Biochemist: Which part of this toxin does the antibody cover?

Structural biologist: A patch where the start of the chain meets two loops and the exposed side of nearby helices. It mixes greasy side chains, acidic and basic groups, and open backbone. The target is a VapC family toxin from Vulcanisaeta, the toxin half of a type II toxin-antitoxin system.

Biochemist: Here are the sequences, with residues numbered straight along each chain.

Target: MRGKYLFDASALLLLLQRGDIITRTAVIKDIYILHLTIYEIGNVLWKEAHVLKRIRDPHRTAEIVQEILKQINMLADPPLAEVLRLSLSKGLTFYDASYVYAAESMGMTLVTEDKQILKSTSSAISFKEFVDAVARDNSRH

Starting antibody, HC then LC: VH: QVQLVQSGAEVKKPGSSVKVSCKASGYSITYYPMHWVRQAPGQGLEWIGYIVVSQGTTEYNQKFKDKATITADESTNTAYMELSSLRSEDTAVYYCARLSQSSGYWGQGTLVTVSS VL: DIQMTQSPSTLSASVGDRVTITCSASSSIRNLHWYQQKPGKAPKLLIYTRDKRASGVPARFSGSGSGTEFTLTISSLQPDDFATYYCHQYRNGLSTFGQGTKVEVK

Predicted structure:
């Protein structure tokens, strides 16, 4: 069995730009997000459309993103009490601790571009490291 | 304080089944996966599988997928493992464990002896 | 599935010796743990994530390694350290244990 990967919004945004990876069912079946991730992505799309004026058709863009997200696994919400305990002990925001908690408790690899998270847990890798890992697994078959 | 307390030793005949319980205290079993591990006499540790109560999912080592069934009862904060079609080679100590990348809490073990 | 092989299977040593146990994985892993088990007892976590000591574990225990090769070192063996040691990996909820290394009195 190949690794299971939990993506935060920073890594998910990079994944959404990689059509060569998104179309690979064998890879996508091992990718997970939180419900929190949906709202984070939604806020990025809002900022790109409203604040930065970079999206010609925001509604159509959101529909495309939503179709991709339907193919990605969603974890149940992490327990408030345990995430809060972790956030206080590691000096993380509750949102960051939700990702760290889920990765550590579930034995998943957290994919993120957040430098603080990368320093806070050995269960985290960058998106580049994720791409390299997927490439190595491909070449072994 | 996290504590896992397992049901007592069992002596079973070949072909029967056994259900081992693991009651958690100090946390809710919905917070972390519950793993099951066995150790045959004089042998090493073998992972059997886990339940993730919050996700409603189980995973099994391929070796045990037709042997073991892992369940949980959230209302009693208790996990269970049932072993079916027992054979003498199923004689072992069976552990429940809460495993993460930074911690490991284990039950005291349950000896299951299968003899004719 | 990841195979993990420990070396040696059995090691005879005296109090005060430096003891080194290795664990080789069939493919690269990121989070390798070490457990200590005494007869009739459940395993006890010693080292998590390659090199971090669990709470209450004496400083004489250390871990190192990456990729496919990992090492547990006991810098000066104590009477309490005669036990069996297991390497462990946990990814996607799937756990794999090495076959164990028994450290016994010489």
């Amino acid at each position: 069995m190949r690794g299971k990967y939990l993506f935060d919004a920073s890594a998910l945004l990079l994944l959404l730009q990689r059509g060569d990876i998104i179309t690979r069912t064998a890879v996508i079946k091992d990718i997970y997000i939180l419900h929190l991730t949906i709202y984070e992505i939604g806020n990025v799309l809002w900022k790109e459309a409203h604040v930065l004026k970079r999206i010609r058709d925001p509604h159509r863009t959101a529909e495309i993103v939503q179709e991709i997200l339907k193919q990605i696994n969603m974890l149940a919400d992490p327990p408030l009490a345990e995430v809060l305990r972790l956030s206080l002990s590691k000096g993380l925001t509750f949102y960051d601790a939700s990702y760290v908690y889920a990765a550590e408790s579930m034995g998943m690899t957290l994919v993120t571009e957040d430098k603080q998270i990368l320093k806070s847990t050995s269960s985290a890798i960058s998106f580049k490291e994720f791409v390299d890992a997927v490439a190595r697994d491909n070449s072994r078959h | 304080q996290v504590q896992l307390v397992q049901s007592g030793a069992e002596v079973k005949k070949p072909g029967s089944s056994v259900k081992v319980s693991c009651k958690a205290s100090g946390y809710s079993i919905t917070y972390y996966p519950m793993h099951w591990v066995r150790q045959a006499p004089g042998q090493g540790l073998e992972w059997i599988g886990y339940i993730v109560v919050s996700q409603g999912t189980t995973e099994y080592n391929q070796k045990f997928k037709d042997k073991a069934t892992i369940t949980a009862d959230e209302s009693t904060n208790t996990a269970y493992m049932e072993l079916s079609s027992l054979r003498s080679e199923d004689t072992a100590v069976y552990y429940c464990a809460r495993l993460s990348q930074s911690s490991g809490y284990w039950g005291q073990g349950t000896l299951v002896t299968v003899s004719s | 599935d990841i195979q993990m092989t420990q070396s040696p299977s059995t090691l005879s040593a005296s109090v005060g010796d430096r003891v080194t146990i290795t664990c080789s994985a069939s493919s690269s892993i990121r989070n390798l743990h070490w457990y200590q088990q005494k007869p009739g007892k459940a395993p006890k976590l010693l080292i998590y994530t390659r090199d971090k000591r669990a709470s209450g574990v004496p400083a004489r225990f250390s871990g190192s390694g990456s990729g496919t090769e990992f090492t547990l070192t006991i810098s000066s063996l104590q009477p309490d350290d005669f036990a069996t040691y297991y390497c462990h990996q946990y990814r996607n909820g799937l756990s794999t244990f090495g076959q164990g290394t028994k450290v016994e009195v010489k």

Structural biologist: At the start, HC Tyr31 and Tyr32 sit by target Glu82 and Tyr101, and HC Gln101 pairs backbone to backbone with target Glu104. LC Tyr90 lies over target Ser105, Met106 and Gly107, while LC Asn92 reaches target Gly3. Keep in mind that all of this, poses and rankings alike, is calculated; no assay stands behind it.

Biochemist: Quick sanity check on round one, HC Ser100Gly with LC Tyr90Asn: gain, loss, or wash?

Structural biologist: Loss, and a large one by prediction, so the start remains the running best. HC Ser100 only grazes target Glu104 and Ser105. LC Tyr90 does more: its side chain hydrogen-bonds to the backbone of Ser105 and its ring covers Ser105, Met106 and Gly107. The model can't place the variant reliably, but asparagine is probably too small to cover that surface.

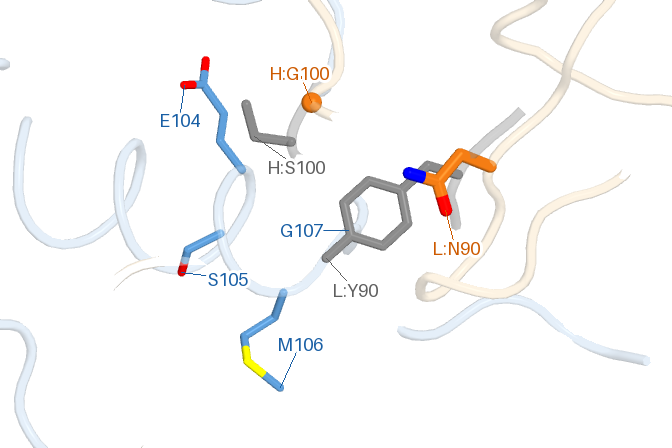
LC Tyr90Asn and HC Ser100Gly near target Glu104, Ser105, Met106 and Gly107, with old side chains gray, new ones orange and target residues blue. Dashes in these pictures mark polar contacts in a single prediction; the description keeps to bonds found in a majority of the models.

Biochemist: Round two is HC Leu99Trp, LC Tyr90Val and LC Arg91Met. Does it leave the binding affinity intact?

Structural biologist: No, predicted affinity drops a long way, and the running best stays. HC Leu99 and LC Arg91 make only glancing contact, with target Ser105 and Gly107 respectively. The new contacts are uncertain, but valine's side chain can't hydrogen-bond to the Ser105 backbone as LC Tyr90 does, which may be part of the cost.

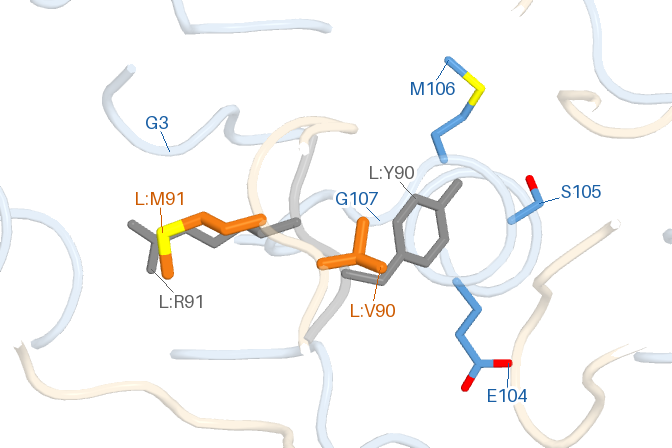
LC Tyr90Val and LC Arg91Met, laid onto the earlier design's pose, near target Gly3, Glu104, Ser105, Met106 and Gly107.

Biochemist: Now HC Leu99Arg plus LC Arg30Gln. Is that variant an improvement over the running best?

Structural biologist: No, it's a big step backward in the predictions, and it isn't carried forward. LC Arg30 packs against target Ile125, and the shorter glutamine may cover it less well. HC Leu99 has little contact to lose. With no dependable pose, the two changes can't be separated.

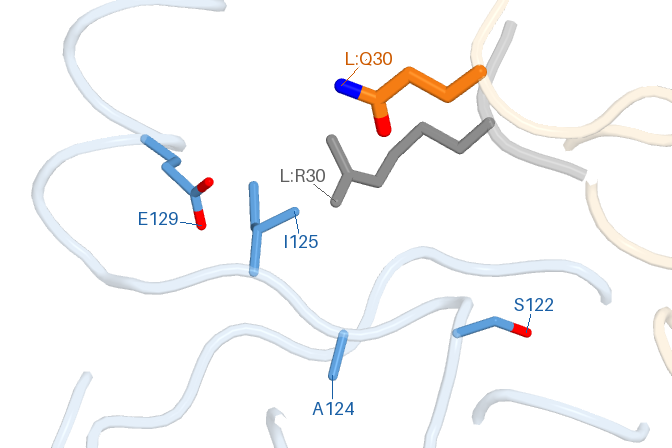
LC Arg30Gln near target Ser122, Ala124, Ile125 and Glu129.

Biochemist: Next, HC Val52Leu and HC Gln101Tyr. Neutral as far as binding goes?

Structural biologist: No, strongly detrimental, as modelled; the start still leads. HC Val52 packs on target Met106. HC Gln101 lies against target Glu104 and pairs with it through the backbone. Both replacements are bulkier, so crowding is a plausible reason, though the variant's own pose is too uncertain to show it.

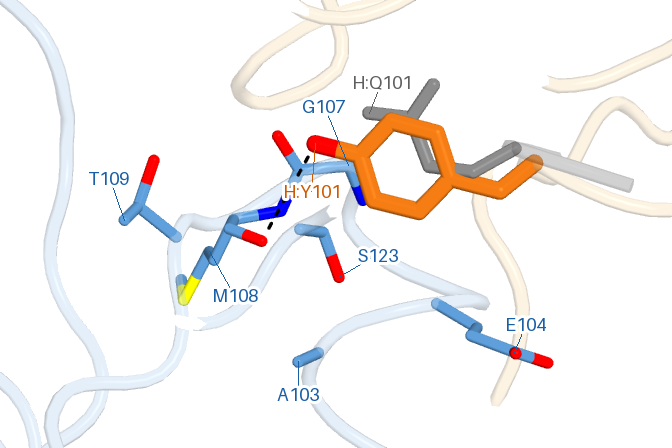
HC Gln101Tyr near target Ala103, Glu104, Gly107, Met108, Thr109 and Ser123.

Biochemist: Would the binder bind better or worse after HC Pro33Gly, LC Tyr90His and LC Gly93Val?

Structural biologist: Worse, apparently, and by a wide margin in the ranking, so nothing is kept. HC Pro33 packs on target Ser105 and Met106, and glycine has no side chain to do that. LC Tyr90 covers the same two residues, while LC Gly93 just brushes Gly107. The model gives no trustworthy new contacts, so the blame stays shared.

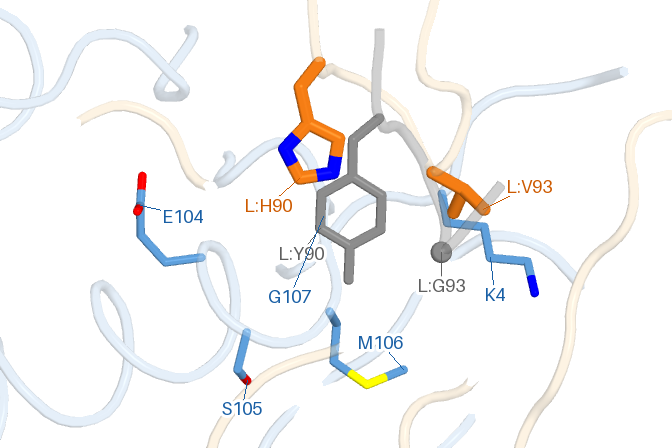
LC Tyr90His and LC Gly93Val near target Lys4, Glu104, Ser105, Met106 and Gly107.

Biochemist: Rate HC Leu99Asp with LC Tyr90Ile: helps, hurts, or neutral?

Structural biologist: Neutral, by prediction, so the running best doesn't change. LC Ile90 keeps only the packing on target Met106, and HC Asp99 finds no lasting partner. The whole pose shifts, though. HC Tyr31 lets go of Pro79 and Tyr101, while HC Tyr32 picks up Pro79, HC Val52 reaches Ala76 and HC Ser100 reaches Glu82. Those new contacts may offset the lost ones.

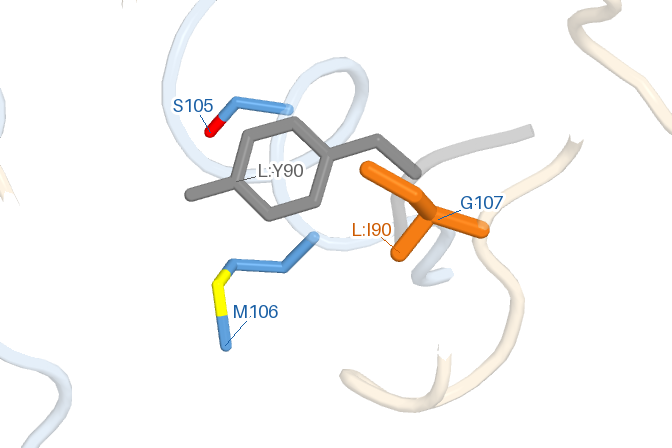
LC Tyr90Ile near target Ser105, Met106 and Gly107, with the old binder laid onto the new pose.

Biochemist: Quick sanity check on HC Tyr32Arg with LC Tyr90Phe: gain, loss, or wash?

Structural biologist: Loss, a plain one in the predictions, and the start holds. HC Tyr32 hydrogen-bonds to target Glu82 and Arg85 and packs on Glu82, Tyr101 and Ser105. Arginine would bring a positive charge near Arg85, which may be unwelcome. LC Phe90 keeps a ring but lacks the hydroxyl. The modelled pose is too unsure to say which matters more.

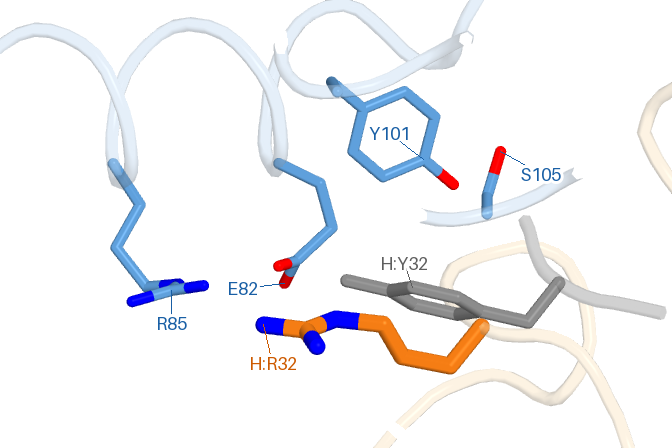
HC Tyr32Arg near target Glu82, Arg85, Tyr101 and Ser105.

Biochemist: Does HC Ser102Ala with LC Asn92Asp leave affinity intact?

Structural biologist: No, affinity is predicted to fall sharply, and the change is dropped. HC Ser102 merely skims target Glu104. LC Asn92 packs on Gly3 and pairs with Gly107 through the backbone, which aspartate could in principle still do. The contacts don't explain so large a loss.

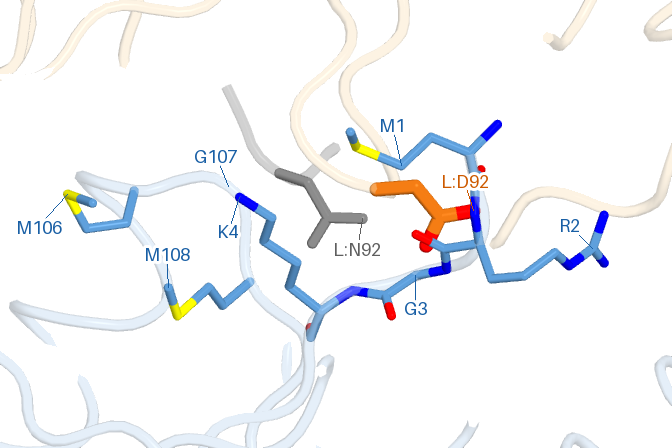
LC Asn92Asp, laid onto the earlier design's pose, near target Met1, Arg2, Gly3, Lys4, Met106, Gly107 and Met108.

Biochemist: Round nine pairs HC Tyr31Trp with HC Tyr32Asp. Is it an improvement over the running best?

Structural biologist: Yes, a predicted improvement, and it becomes the running best. HC Tyr31 touched Pro79 and Glu82; HC Trp31 now spreads over target residues Ala76 to Pro79, Tyr101, Ala102, Ser105 and Met106, and its side chain hydrogen-bonds to the Ala76 backbone. HC Asp32 gives up Glu82 but hydrogen-bonds to Tyr101 and Ser105. HC Arg98 also gains a bond to Tyr101, and HC Ser102 one to Glu104. Tryptophan's larger aromatic surface likely suits this greasy patch, though the two changes weren't split.

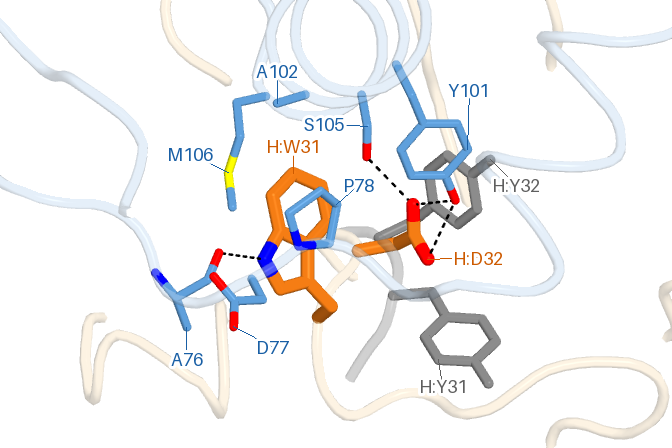
HC Tyr31Trp and HC Tyr32Asp near target Ala76, Asp77, Pro78, Tyr101, Ala102, Ser105 and Met106, with the old binder laid onto the new pose.

Biochemist: On top of that come HC Gly26Tyr, HC Ser100His and LC Arg91Asp. Neutral?

Structural biologist: No, detrimental by prediction, so the round-nine design stays in front. HC His100 does pack on target Glu104 and Ser105. But HC Gln101 trades its backbone pairing with Glu104 for a bond to Ser123, and HC Ser102 loses Glu104 too. The bulkier histidine may be displacing its neighbors. HC Tyr26 and LC Asp91 add almost nothing.

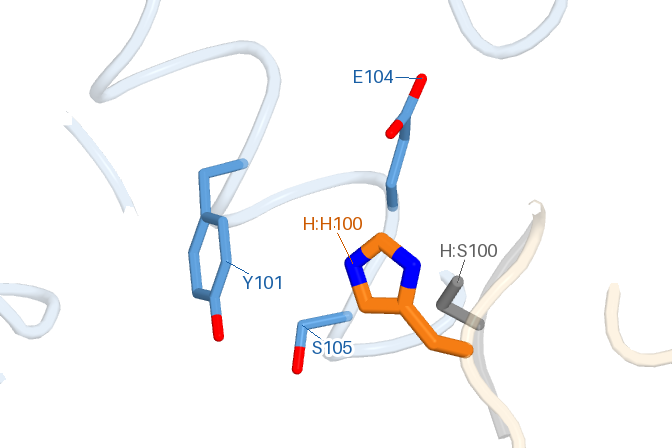
HC Ser100His near target Tyr101, Glu104 and Ser105.

Biochemist: Would it bind better or worse after LC Asn31Arg and LC Tyr90Trp?

Structural biologist: Worse, and far worse as computed; the running best stands. LC Arg31 swaps Ser122 for new bonds to Ser123 and to the backbone of Glu104 and Met108. LC Trp90 still covers Ser105, Met106 and Gly107 but loses the hydrogen bond to the Ser105 backbone. Meanwhile HC Gln101 and HC Ser102 lose Glu104, and LC Gly93 loses its backbone pairing with Met106. The larger side chains may be forcing that rearrangement.

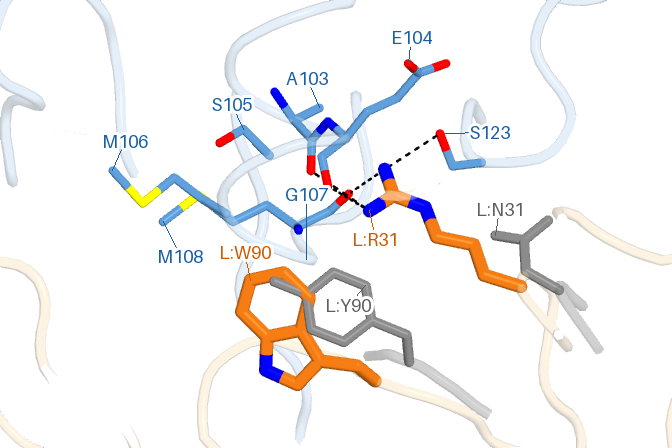
LC Asn31Arg and LC Tyr90Trp near target Ala103, Glu104, Ser105, Met106, Gly107, Met108 and Ser123.

Biochemist: Rate HC Gly104Ala with LC Leu94Ile: helps, hurts, or neutral?

Structural biologist: Helps, according to the predictions, and both changes are carried forward. The contacts don't say why. HC residue 104 touches nothing on the target before or after, and LC Ile94 actually loses the packing LC Leu94 had on target Met1.

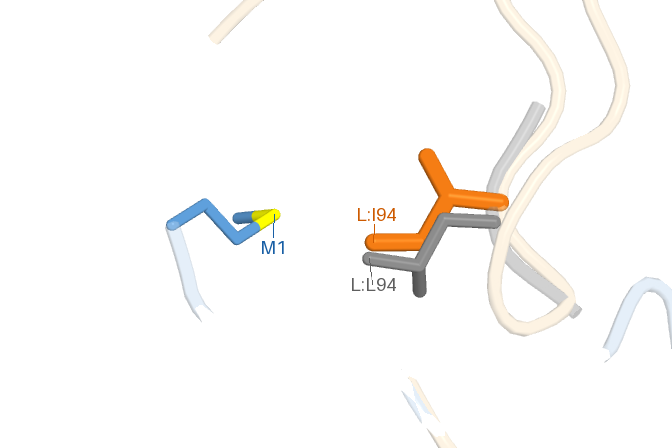
LC Leu94Ile near target Met1.

Biochemist: Quick sanity check on HC Asp32Leu, HC Ser102Lys and LC Tyr90Asn: gain, loss, or wash?

Structural biologist: Loss, a heavy one in the model's ranking, and none of it is kept. HC Asp32 hydrogen-bonds to target Tyr101 and Ser105, HC Ser102 to Glu104, and LC Tyr90 to the Ser105 backbone. Leucine's side chain can't form hydrogen bonds, so that change probably costs something. The pose is too poorly defined to divide the loss among the three.

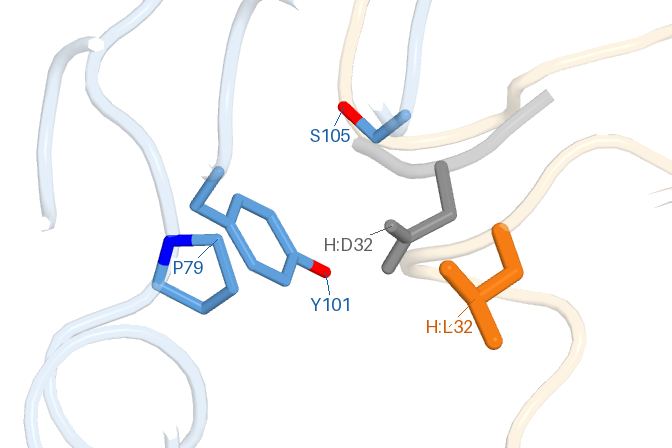
HC Asp32Leu near target Pro79, Tyr101 and Ser105.

Biochemist: And HC Ser100Ala, LC Asn31Asp and LC Asn92Phe: is affinity intact?

Structural biologist: No, it drops steeply by prediction, and the running best is unchanged. LC Asn31 bonds to target Ser122. LC Asn92 now uses its side chain to hold the Lys4 backbone as well as packing on Gly3 and Lys4. Phenylalanine can't make that polar contact, a likely part of the cost, but no reliable pose confirms it.

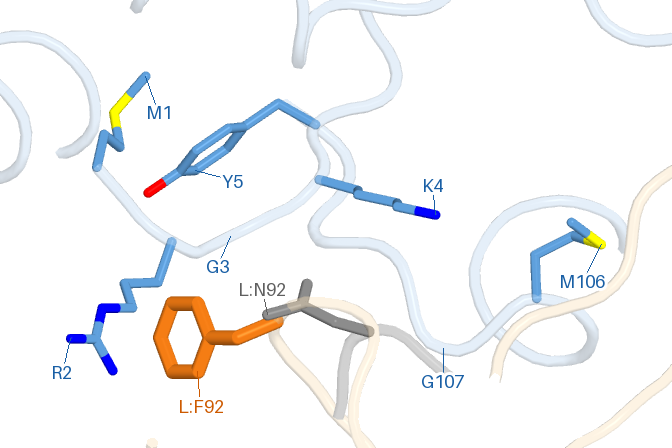
LC Asn92Phe near target Met1, Arg2, Gly3, Lys4, Tyr5, Met106 and Gly107.

Biochemist: Is the variant with HC Arg98Lys, HC Leu99Ile and LC Arg91Tyr an improvement?

Structural biologist: Yes, predicted to be better, and it is the new running best. That comes despite HC Lys98 losing a salt bridge to target Glu82 and a hydrogen bond to Tyr101. HC Ile99 grazes Ser105 just as leucine did. LC Arg91 barely met Gly107, whereas LC Tyr91 packs on Met1 and Gly3, and LC Asn92 gains a bond to the Arg2 backbone. The added aromatic surface may account for the gain, but the three changes came together.

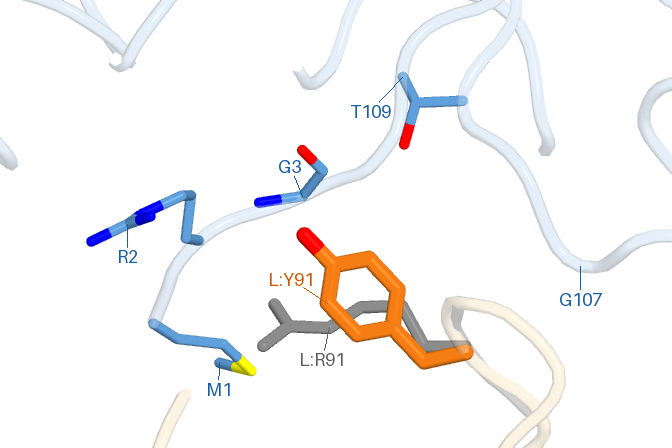
LC Arg91Tyr near target Met1, Arg2, Gly3, Gly107 and Thr109.

Biochemist: Is LC Asn31Thr with LC Tyr90Arg a neutral change?

Structural biologist: No, very detrimental in the predictions, so it goes no further. LC Thr31 only skims Ser122. LC Arg90 bonds to the Glu104 backbone but abandons Ser105, Met106 and Gly107, perhaps because a flexible charged chain is a poor stand-in for a ring. HC Gln55 also loses the Ala76 backbone, and HC Gln101 and HC Ser102 lose Glu104.

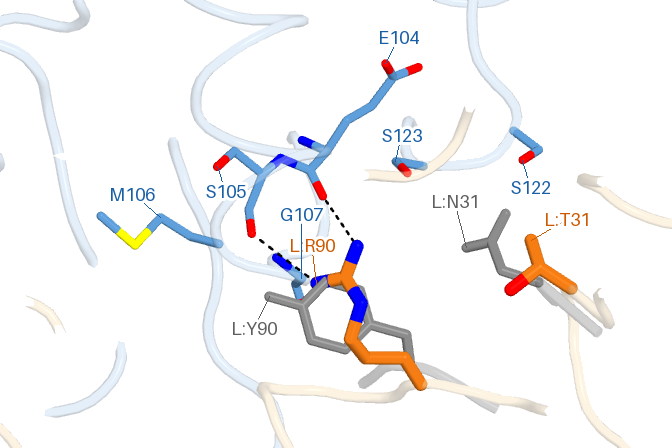
LC Tyr90Arg and LC Asn31Thr near target Glu104, Ser105, Met106, Gly107, Ser122 and Ser123.

Biochemist: Better or worse after LC Ser27Leu and LC Asn92Trp?

Structural biologist: Worse, by a large predicted margin, and the running best survives. LC Trp92 keeps Lys4 packing and the backbone pairing with Gly107, but loses Gly3 and the side-chain bonds to the Arg2 and Lys4 backbone. Tryptophan is probably too bulky to replace asparagine here. HC Gln55 also loses Ala76 and LC Tyr91 loses Met1, while LC Leu27 just touches Arg140.

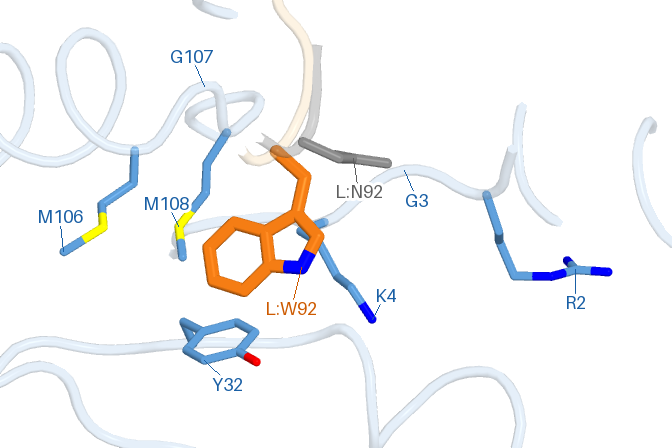
LC Asn92Trp near target Arg2, Gly3, Lys4, Tyr32, Met106, Gly107 and Met108.

Biochemist: So which design finishes on top?

Structural biologist: The one from the round with LC Arg91Tyr, which also carries the two earlier sets of gains. It is predicted to be far better than the start.

Final antibody, HC then LC: VH: QVQLVQSGAEVKKPGSSVKVSCKASGYSITWDPMHWVRQAPGQGLEWIGYIVVSQGTTEYNQKFKDKATITADESTNTAYMELSSLRSEDTAVYYCAKISQSSAYWGQGTLVTVSS VL: DIQMTQSPSTLSASVGDRVTITCSASSSIRNLHWYQQKPGKAPKLLIYTRDKRASGVPARFSGSGSGTEFTLTISSLQPDDFATYYCHQYYNGISTFGQGTKVEVK

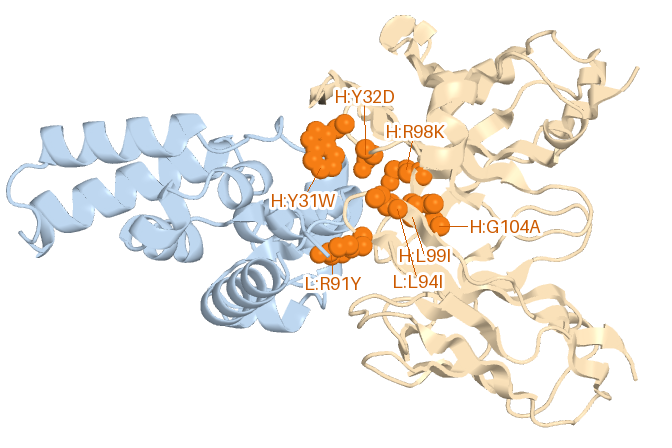
The whole final complex, with the target pale blue, the binder pale orange, and side chains that differ from the start as orange spheres.

Biochemist: What does this target want from a binder, then?

Structural biologist: The predictions favor a broad aromatic at HC 31, lying over Ala76 to Pro79 and Met106, beside a small acidic residue at HC 32 that bonds to Tyr101 and Ser105. They also favor tyrosine at LC 90, for both its ring and its hydroxyl. None of the seven replacements tried there comes out ahead, though isoleucine, with another change, breaks even. At LC 92 they favor asparagine, compact and polar, against the backbone of Arg2 and Lys4. An aromatic at LC 91 looks useful over Met1 and Gly3.

Biochemist: And what should a designer avoid?

Structural biologist: Bulk or charge at LC 92, and swaps at LC Asn31, which holds Ser122. HC Ser100 is best left alone too: glycine, alanine and histidine all appear only in losing rounds. Keep HC Gln101 paired with Glu104, and HC Pro33 and HC Val52 against Met106. Most of these changes were tried in company, so treat each as a lead, not a proven rule. And the gain with HC Gly104Ala and LC Leu94Ile is a reminder that visible contacts don't explain everything.